The target is a DUF2267 domain-containing protein from Methanobacterium, or possibly one domain of it.

Target sequence: MVKTAFSSIEKSTQKTKEWLHEMQDDLGWEDENMVYIAFRSVIQTLRDRLPLEEAIELGDELPMVMKGIYYEGYSTRHKPDKIKNREEFFQKVQEKTPKRPIKTEEATRAVFHLLENRLGGAGEIKQVRSNLPKDIQNLWKSSTSKK

Starting binder sequence: SFEKLAIRVLTPMREFYHSVAEHLGFNAEELKELIENYNEKFDKLMKALKEESDEESEELLEELFEATDDIQKKLKKALRKMKEEEEEEEEEES

Backbone model:
């Protein structure tokens, strides 16, 4: 095989930028670094709430660079986290952004919308959603464009 | 840089593989061996990068990404096997 590792990383980086730009457009945030931090915090909170099998299946659907972000700091000890409602979910998201408060509900909705837009054709996204408490599942819907 | 980006992907994968091998426990021998090989190549990569051995670094990167694919594939197979065993146990009524 020709050396494809560099090409694969470059393609994955470009895909990651596309995902984050889509999220940025959805949020309307000017600070691209804050969009990245919000994505990381939400996706890692989701990872921690899912049973191990579902967390691995979701991770397999992500582009390579995002897979690295997704697995950063993942320990399977004491997982899944006991998150029963959206307020607990938002608290965990905020805990993963120790330097800056973020608008956790907006960030969460944006990441869920991003996952639906990019991966919604995969049965795994439906399975991920069904594993969440109903209060959190309702965040998954685009409740109206909101403009 | 490319180097920093590669490390940002490969380091979390290494830590996750260690954690999941401990979690799964069964069939750990083959998975542990794959993960140890991953860790050895990772350490060699860090040394090659420090020594600015570009050709060796590129080879190790290719090997590490291939190893990542192999480990993910085996993890998915293990998860499917666990699901199948759980379904068989549910069919076996007392």
């Amino acid at each position: 095989m020709v050396k494809t590792a560099f090409s694969s990383i470059e393609k994955s980086t470009q895909k990651t930028k596309e995902w984050l730009h889509e999220m940025q457009d959805d949020l309307g945030w000017e600070d691209e670094n804050m969009v990245y931090i919000a994505f990381r915090s939400v996706i890692q909170t989701l990872r921690d709430r899912l049973p191990l099998e579902e967390a691995i299946e979701l991770g397999d659907e992500l582009p390579m660079v995002m897979k690295g972000i997704y697995y950063e700091g993942y320990s399977t000890r004491h997982k899944p986290d006991k998150i029963k409602n959206r307020e607990e979910f938002f608290q965990k998201v905020q805990e993963k952004t120790p330097k800056r408060p973020i608008k956790t509900e907006e960030a969460t909705r944006a990441v869920f919308h991003l996952l639906e837009n990019r991966l919604g054709g995969a049965g795994e996204i439906k399975q991920v959603r069904s594993n969440l408490p109903k209060d959190i599942q309702n965040l998954w819907k685009s409740s109206t464009s909101k403009k | 840089s490319f180097e920093k980006l590669a490390i940002r992907v490969l380091t979390p994968m290494r830590e996750f593989y260690h954690s999941v091998a401990e979690h799964l426990g069964f069939n750990a021998e083959e998975l542990k061996e794959l993960i140890e090989n991953y860790n050895e190549k990772f350490d060699k990569l860090m040394k090659a990068l420090k020594e600015e051995s570009d050709e060796e670094s590129e080879e190790l990167l290719e090997e590490l990404f291939e190893a990542t694919d192999d480990i993910q594939k085996k993890l998915k197979k293990a998860l499917r096997k666990m699901k199948e065993e759980e379904e068989e146990e549910e069919e076996e009524e007392s």

Every structure and outcome here comes from computational prediction, and no binding was measured.

What happens when the starting design, our first reference, receives Q72G and L79V in its third helix, where Gln72 grazes the target's Asp60 and Tyr71 and Leu79 rests against the target's Glu53? The candidate comes out level in the prediction, and neither change is kept. Gly72 makes no lasting contact, while Val79 touches the target's Leu52 as well as Glu53. The small loss and gain may cancel, or both may matter little.

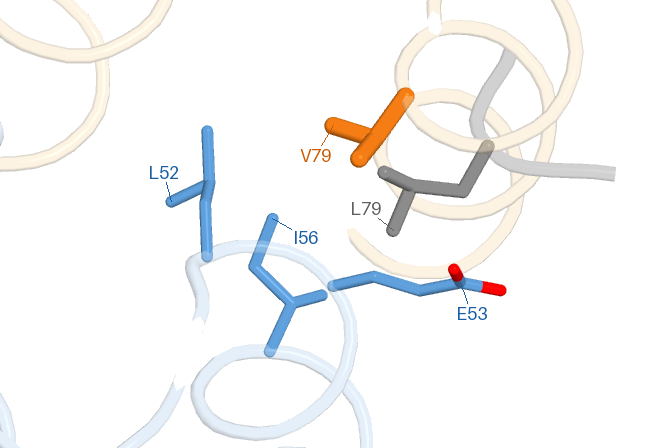
L79V near the target's Leu52, Glu53 and Ile56, with the old side chain gray, the new one orange and target residues blue. The close-ups each come from a single predicted structure, whose polar contacts are dashed; the text goes by what most predictions agree on, which may be fewer bonds.

Ser19, in the binder's first helix, hydrogen bonds with Thr76 in a target loop, with backbone atoms taking part. What does S19L do? The modelled interface deteriorates sharply, and the reference stays. The binder cannot be placed reliably, so there are no new contacts to read. Leucine is bulkier than serine and lacks its hydroxyl, which suggests that this spot needs a small hydrogen-bonding side chain.

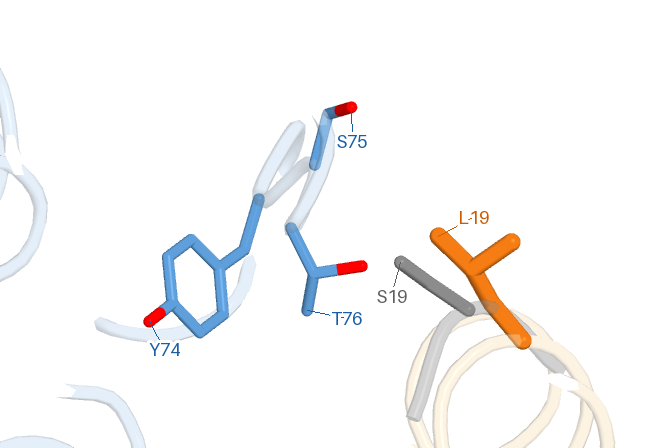
S19L beside the target's Tyr74, Ser75 and Thr76.

In the third helix, Glu58 lies against the target's Phe6 and Glu59 has no regular partner. How does a candidate with E58L and E59K fare? The prediction is essentially unchanged, and the pair is dropped. Leu58 only brushes the target's Ala5 and Phe6, Lys59 finds no partner, and the binder's Leu61 loses Phe6. Leucine should suit an aromatic neighbor, but it seems to bury too little surface here to help.

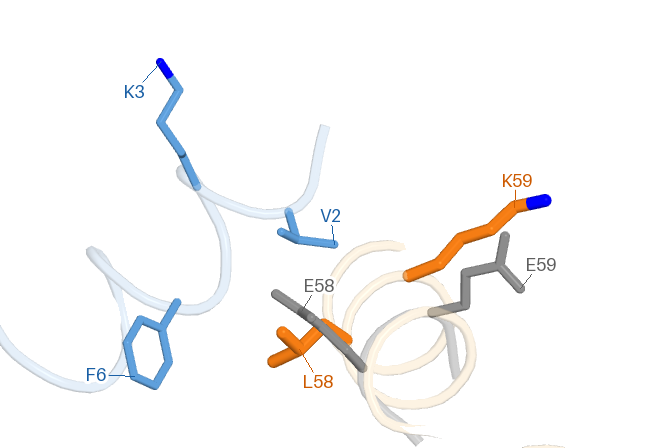
E58L and E59K with the target's Val2, Lys3 and Phe6.

What follows from P12A and E15N in the first helix, where Pro12 sits against the target's Gly68, Tyr71 and Glu72, and Glu15 has no stable contact? The modelled interface improves, and this candidate becomes the reference. Ala12 retains the target's Gly68 and Glu72, while Asn15 remains free. The binder's Arg8 gains a salt bridge to the target's Glu72 and its Phe2 trades Phe6 for Thr13, while its Val9 and Glu62 lose the target's Val65 and Ala5, respectively. Proline interrupts a helix's backbone hydrogen bonding, so alanine may let this helix sit more comfortably, though the credit belongs to the pair.

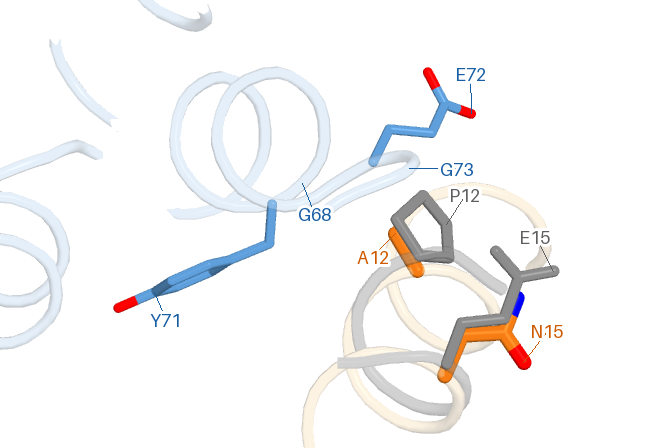
P12A and E15N near the target's Gly68, Tyr71, Glu72 and Gly73.

Gly25 lies in a binder loop, out of touch with the target. What is the effect of G25R? The candidate is computed to be about neutral and is not retained. Arg25 makes no contact either. Elsewhere, the binder's Val20, His23 and Arg80 gain interactions with the target's Leu52, Thr76 and Glu57, respectively, and its Val9 loses Met64, with no net benefit.

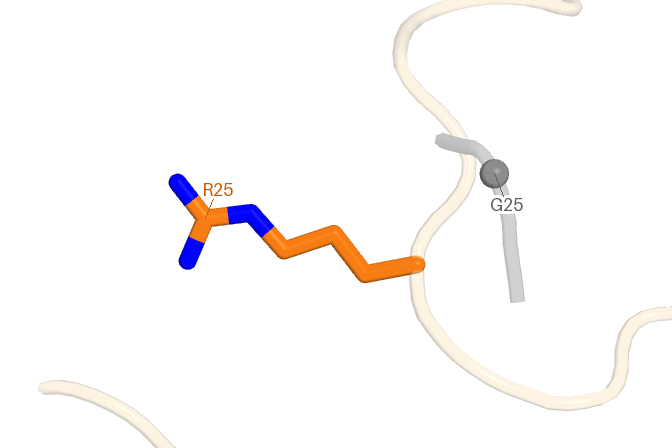
G25R with the old binder overlaid on the new pose and no target residue near enough to draw.

Phe16, in the first helix, nestles among the target's Ile56, Tyr71 and Tyr74. How does F16Y compare? It comes out ahead in the prediction, giving a new reference that carries P12A, E15N and F16Y. Tyr16 keeps the same neighbors. The binder's Phe2 regains the target's Phe6, while its Glu58 loosens from Phe6 and its Val9 from Met64. Tyrosine preserves the ring, and its hydroxyl may suit a partly exposed site, but no new hydrogen bond appears to confirm this.

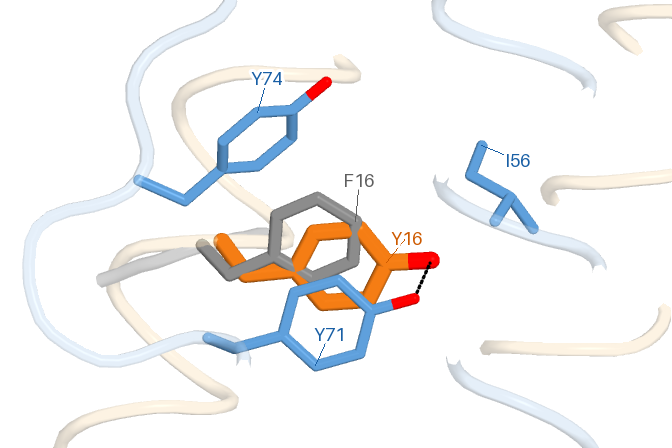
F16Y among the target's Ile56, Tyr71 and Tyr74.

With Tyr16 in place and Ser19 still hydrogen bonded to the target's Thr76, what does S19L do now? It is computed to be strongly unfavorable and is discarded. Leu19 lies against the target's Tyr74, Ser75 and Thr76 without the hydrogen bonds. The binder's Tyr16 loses Tyr74, its His23 loses Thr76, and its Glu22 loses a salt bridge to the target's Arg77. New contacts with the target's Ile56 and Glu54 do not compensate, so serine probably helps hold this whole stretch against the loop.

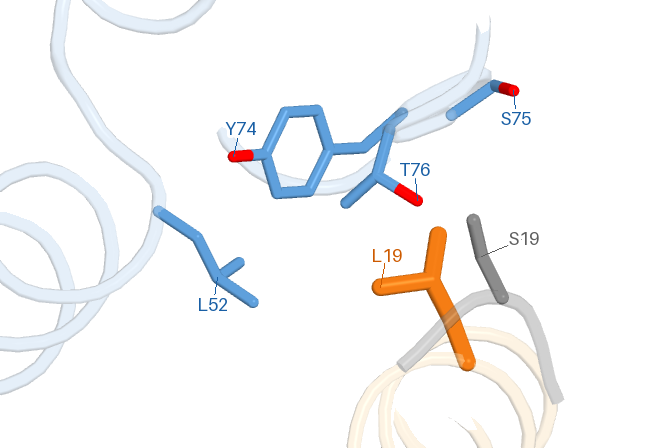
S19L with the target's Leu52, Tyr74, Ser75 and Thr76.

Suppose S19L is combined with E58L, replacing both the partner of the target's Thr76 and a glutamate that now skims the target's Lys3, Thr4 and Ala5. Where does this candidate land? It falls far behind in the prediction, and the reference stands. Leu58 meets the target's Val2 and Phe6, but Leu19 hardly reaches the loop, and the bridge from the binder's Glu22 to Arg77 is gone again. Since S19L alone is enough for a large loss, it is the likely cause.

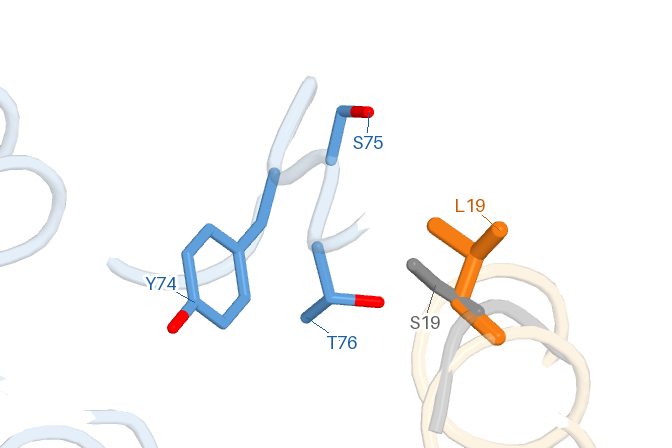
S19L, shown from the candidate that also has E58L, by the target's Tyr74, Ser75 and Thr76.

Arg8, in the first helix, hydrogen bonds to the target's Tyr36 and forms a salt bridge with Glu72, although it sits near the like-charged Arg40. What comes of R8I together with G25R at the contact-free loop glycine? The modelled interface deteriorates greatly, and both changes are set aside. Neither new residue engages the target, and the binder's Ala12 loses Glu72. Isoleucine cannot replace arginine's long polar reach, which may contribute, but G25R could equally be responsible.

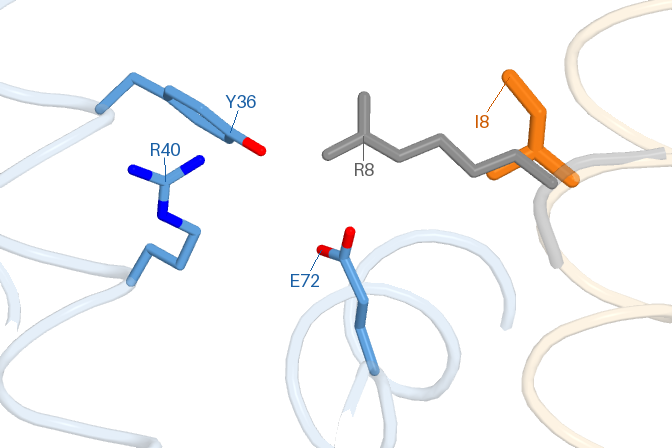
R8I near the target's Tyr36, Arg40 and Glu72.

What does L5K do near the start of the first helix, where Leu5 touches the target's Val65? The prediction hardly moves, so leucine stays. Lys5 leans on the target's Thr13 instead, and the binder's Ala12 picks up Tyr71. This position appears tolerant, perhaps because lysine's hydrocarbon stem can lie along the surface while its charge stays in water.

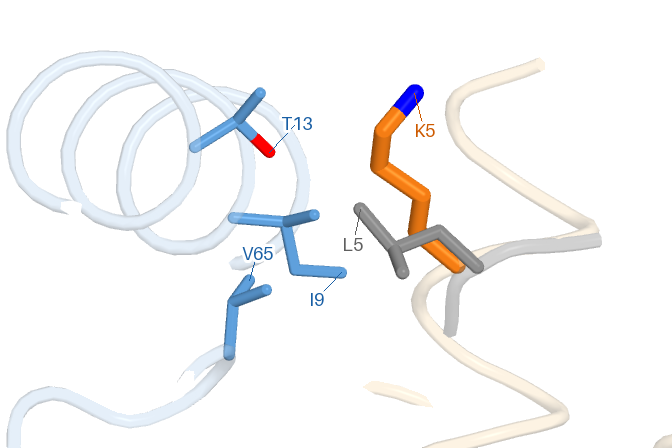
L5K with the target's Ile9, Thr13 and Val65.

Met13, in the first helix, rests against the target's Lys67 and Tyr71. How does M13F fare when paired with G25R in the unengaged loop? The candidate is computed to be unfavorable and is not adopted. Phe13 has the same partners as methionine, and Arg25 has none, so the contacts offer no explanation. A rigid ring might fit less easily than a flexible chain, but its effect cannot be separated from that of G25R.

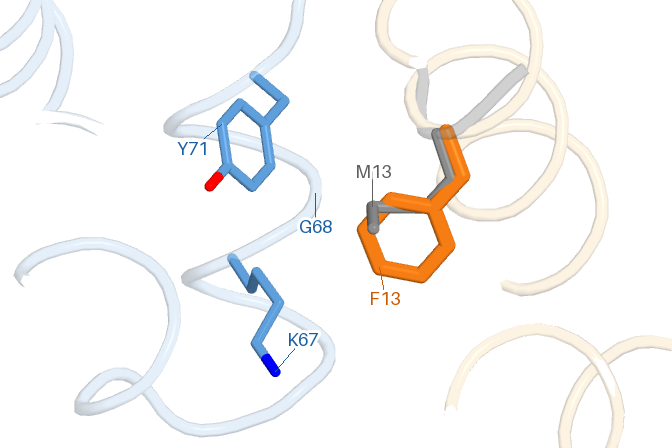
M13F beside the target's Lys67, Gly68 and Tyr71.

What if S19L, at the serine bonded to the target's Thr76, accompanies L61F, at a third-helix leucine touching the target's Phe6? This candidate comes out well behind in the prediction and is dropped. Phe61 keeps Phe6, while Leu19 only grazes the target loop. The binder's Arg8, Glu22 and Gln72 lose their polar links to the target's Tyr36, Arg77 and Asp60, respectively. The loss resembles that with S19L alone and says little about Phe61.

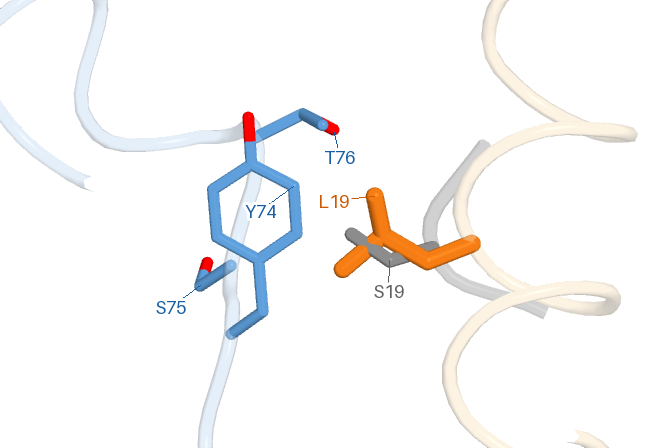
S19L, shown from the candidate that also has L61F, by the target's Tyr74, Ser75 and Thr76.

How do L5K and L61F behave together, given that Leu5 contacts the target's Val65 and Leu61 its Phe6? The modelled interface holds steady, and the reference is unchanged. Lys5 again moves to the target's Thr13, and Phe61 stays with Phe6. Because L5K alone is also neutral, position 61 seems to accept either hydrophobic side chain, with no reward for the ring.

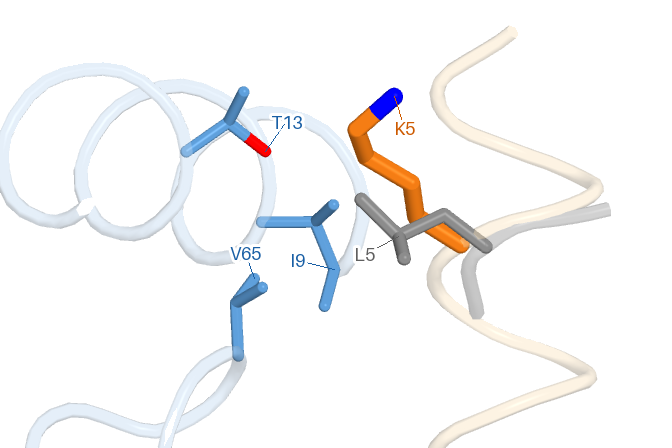
L5K, shown from the candidate that also has L61F, near the target's Ile9, Thr13 and Val65.

Phe2, at the tip of the first helix, covers the target's Phe6, Ile9, Glu10 and Thr13, while Ser19 bonds to its Thr76. What results from F2V with S19F? The pair is computed to be highly unfavorable, and neither is carried forward. Val2 keeps all of those partners but Thr13. Phe19 lies against the target's Tyr74 and Ser75 and loses Thr76. As with leucine, added bulk and a missing hydroxyl at position 19 are a plausible cause, although the smaller Val2 may share the blame.

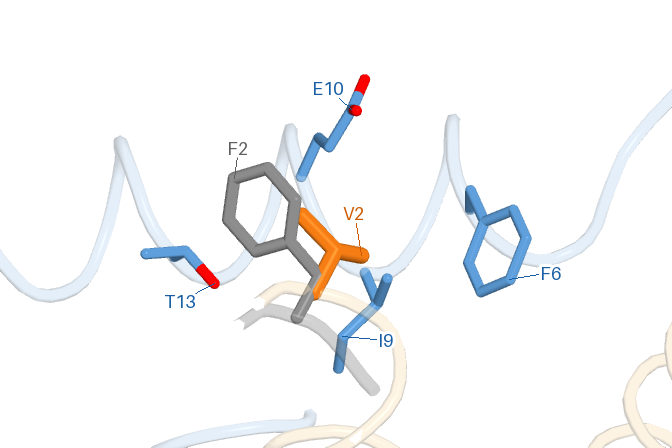
F2V with the target's Phe6, Ile9, Glu10 and Thr13.

Gly25 has no target contact in the Tyr16 reference either. What does G25R alone do here? The modelled interface deteriorates markedly, so glycine stays. Arg25 touches nothing on the target, yet the binder's Glu22 loses its bridge to the target's Arg77. Glycine may permit a loop shape that positions Glu22, but the same change was neutral before F16Y, so any such effect depends on context and remains uncertain. This result also means that the earlier losses cannot be pinned on R8I or M13F.

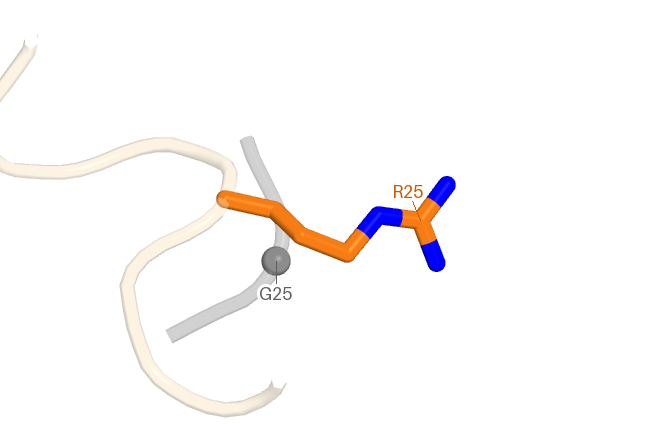
G25R, with no target residue within drawing range.

What about E59K alone, at a third-helix glutamate with no consistent target partner? The candidate ties with the reference in the prediction and is not taken up. Lys59 is just as unengaged, which probably explains why reversing the charge matters so little.

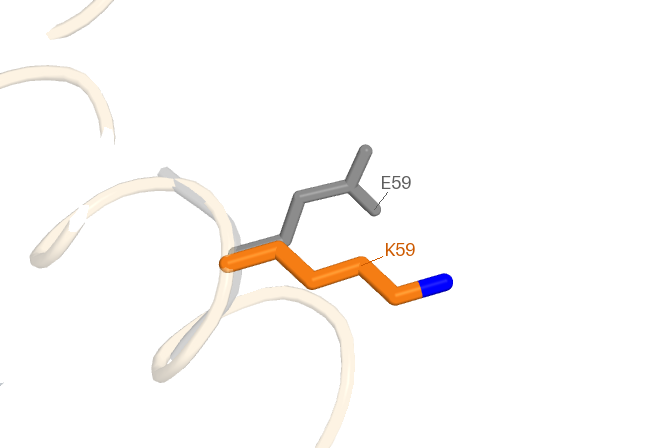
E59K, with no target residue close enough to show.

Glu58 lightly touches the target's Lys3, Thr4 and Ala5. What does E58L do by itself? It is computed to make no real difference, and glutamate stays. Leu58 settles against the target's Phe6, apparently exchanging one minor contact for another. This supports S19L as the source of the loss when the two were combined.

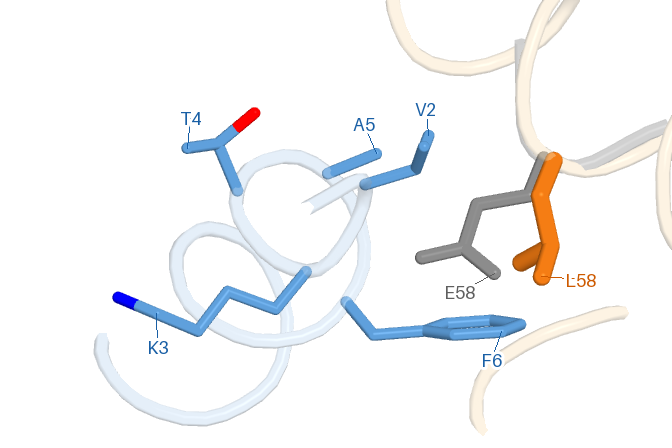
E58L near the target's Val2, Lys3, Thr4, Ala5 and Phe6.

The best design overall carries P12A, E15N and F16Y. It comes out far ahead of the starting design in the prediction, and its interface is modelled with confidence.

Final binder sequence: SFEKLAIRVLTAMRNYYHSVAEHLGFNAEELKELIENYNEKFDKLMKALKEESDEESEELLEELFEATDDIQKKLKKALRKMKEEEEEEEEEES

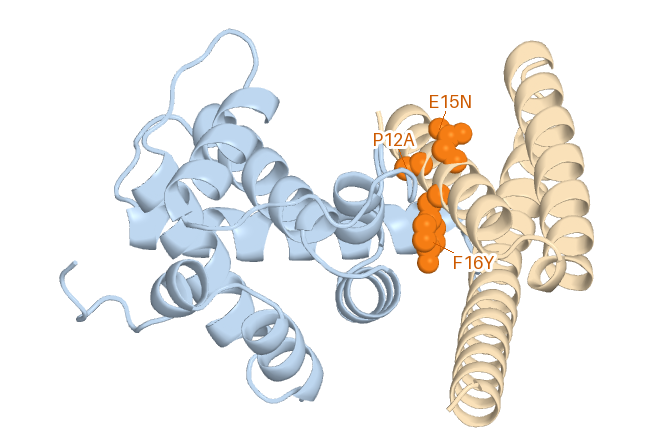
The whole final complex, with the target pale blue, the binder pale orange and the side chains that differ from the start as orange spheres.

For this target, the predictions favor a first helix that combines hydrophobic packing with precise polar contacts. The clearest preference is for small, hydrogen-bonding Ser19 facing the target's Thr76. Tyrosine is preferred to phenylalanine at binder position 16, among the target's Ile56, Tyr71 and Tyr74. Alanine at position 12, against the target's Gly68 and Glu72, is favored over proline, though only tested together with Asn15.

Other binder residues support the modelled interface without having been tested singly. Phe2 covers the target's Phe6 and Ile9, Met13 meets Lys67 and Tyr71, and His23 meets Leu52 and Thr76. The binder's Arg8 and Glu22 supply charges complementary to the target's Glu72 and Arg77. From the third helix, Phe65 lies against the target's Met64, Gln72 hydrogen bonds to Asp60, and Lys76 forms salt bridges with Glu57 and Asp60.

Binder positions 5, 58, 59 and 61 tolerate the changes tried, with no predicted gain. The predictions argue against bulky hydrophobic residues at position 19 and, in the Tyr16 design, against replacing loop Gly25 with arginine, even though it never touches the target.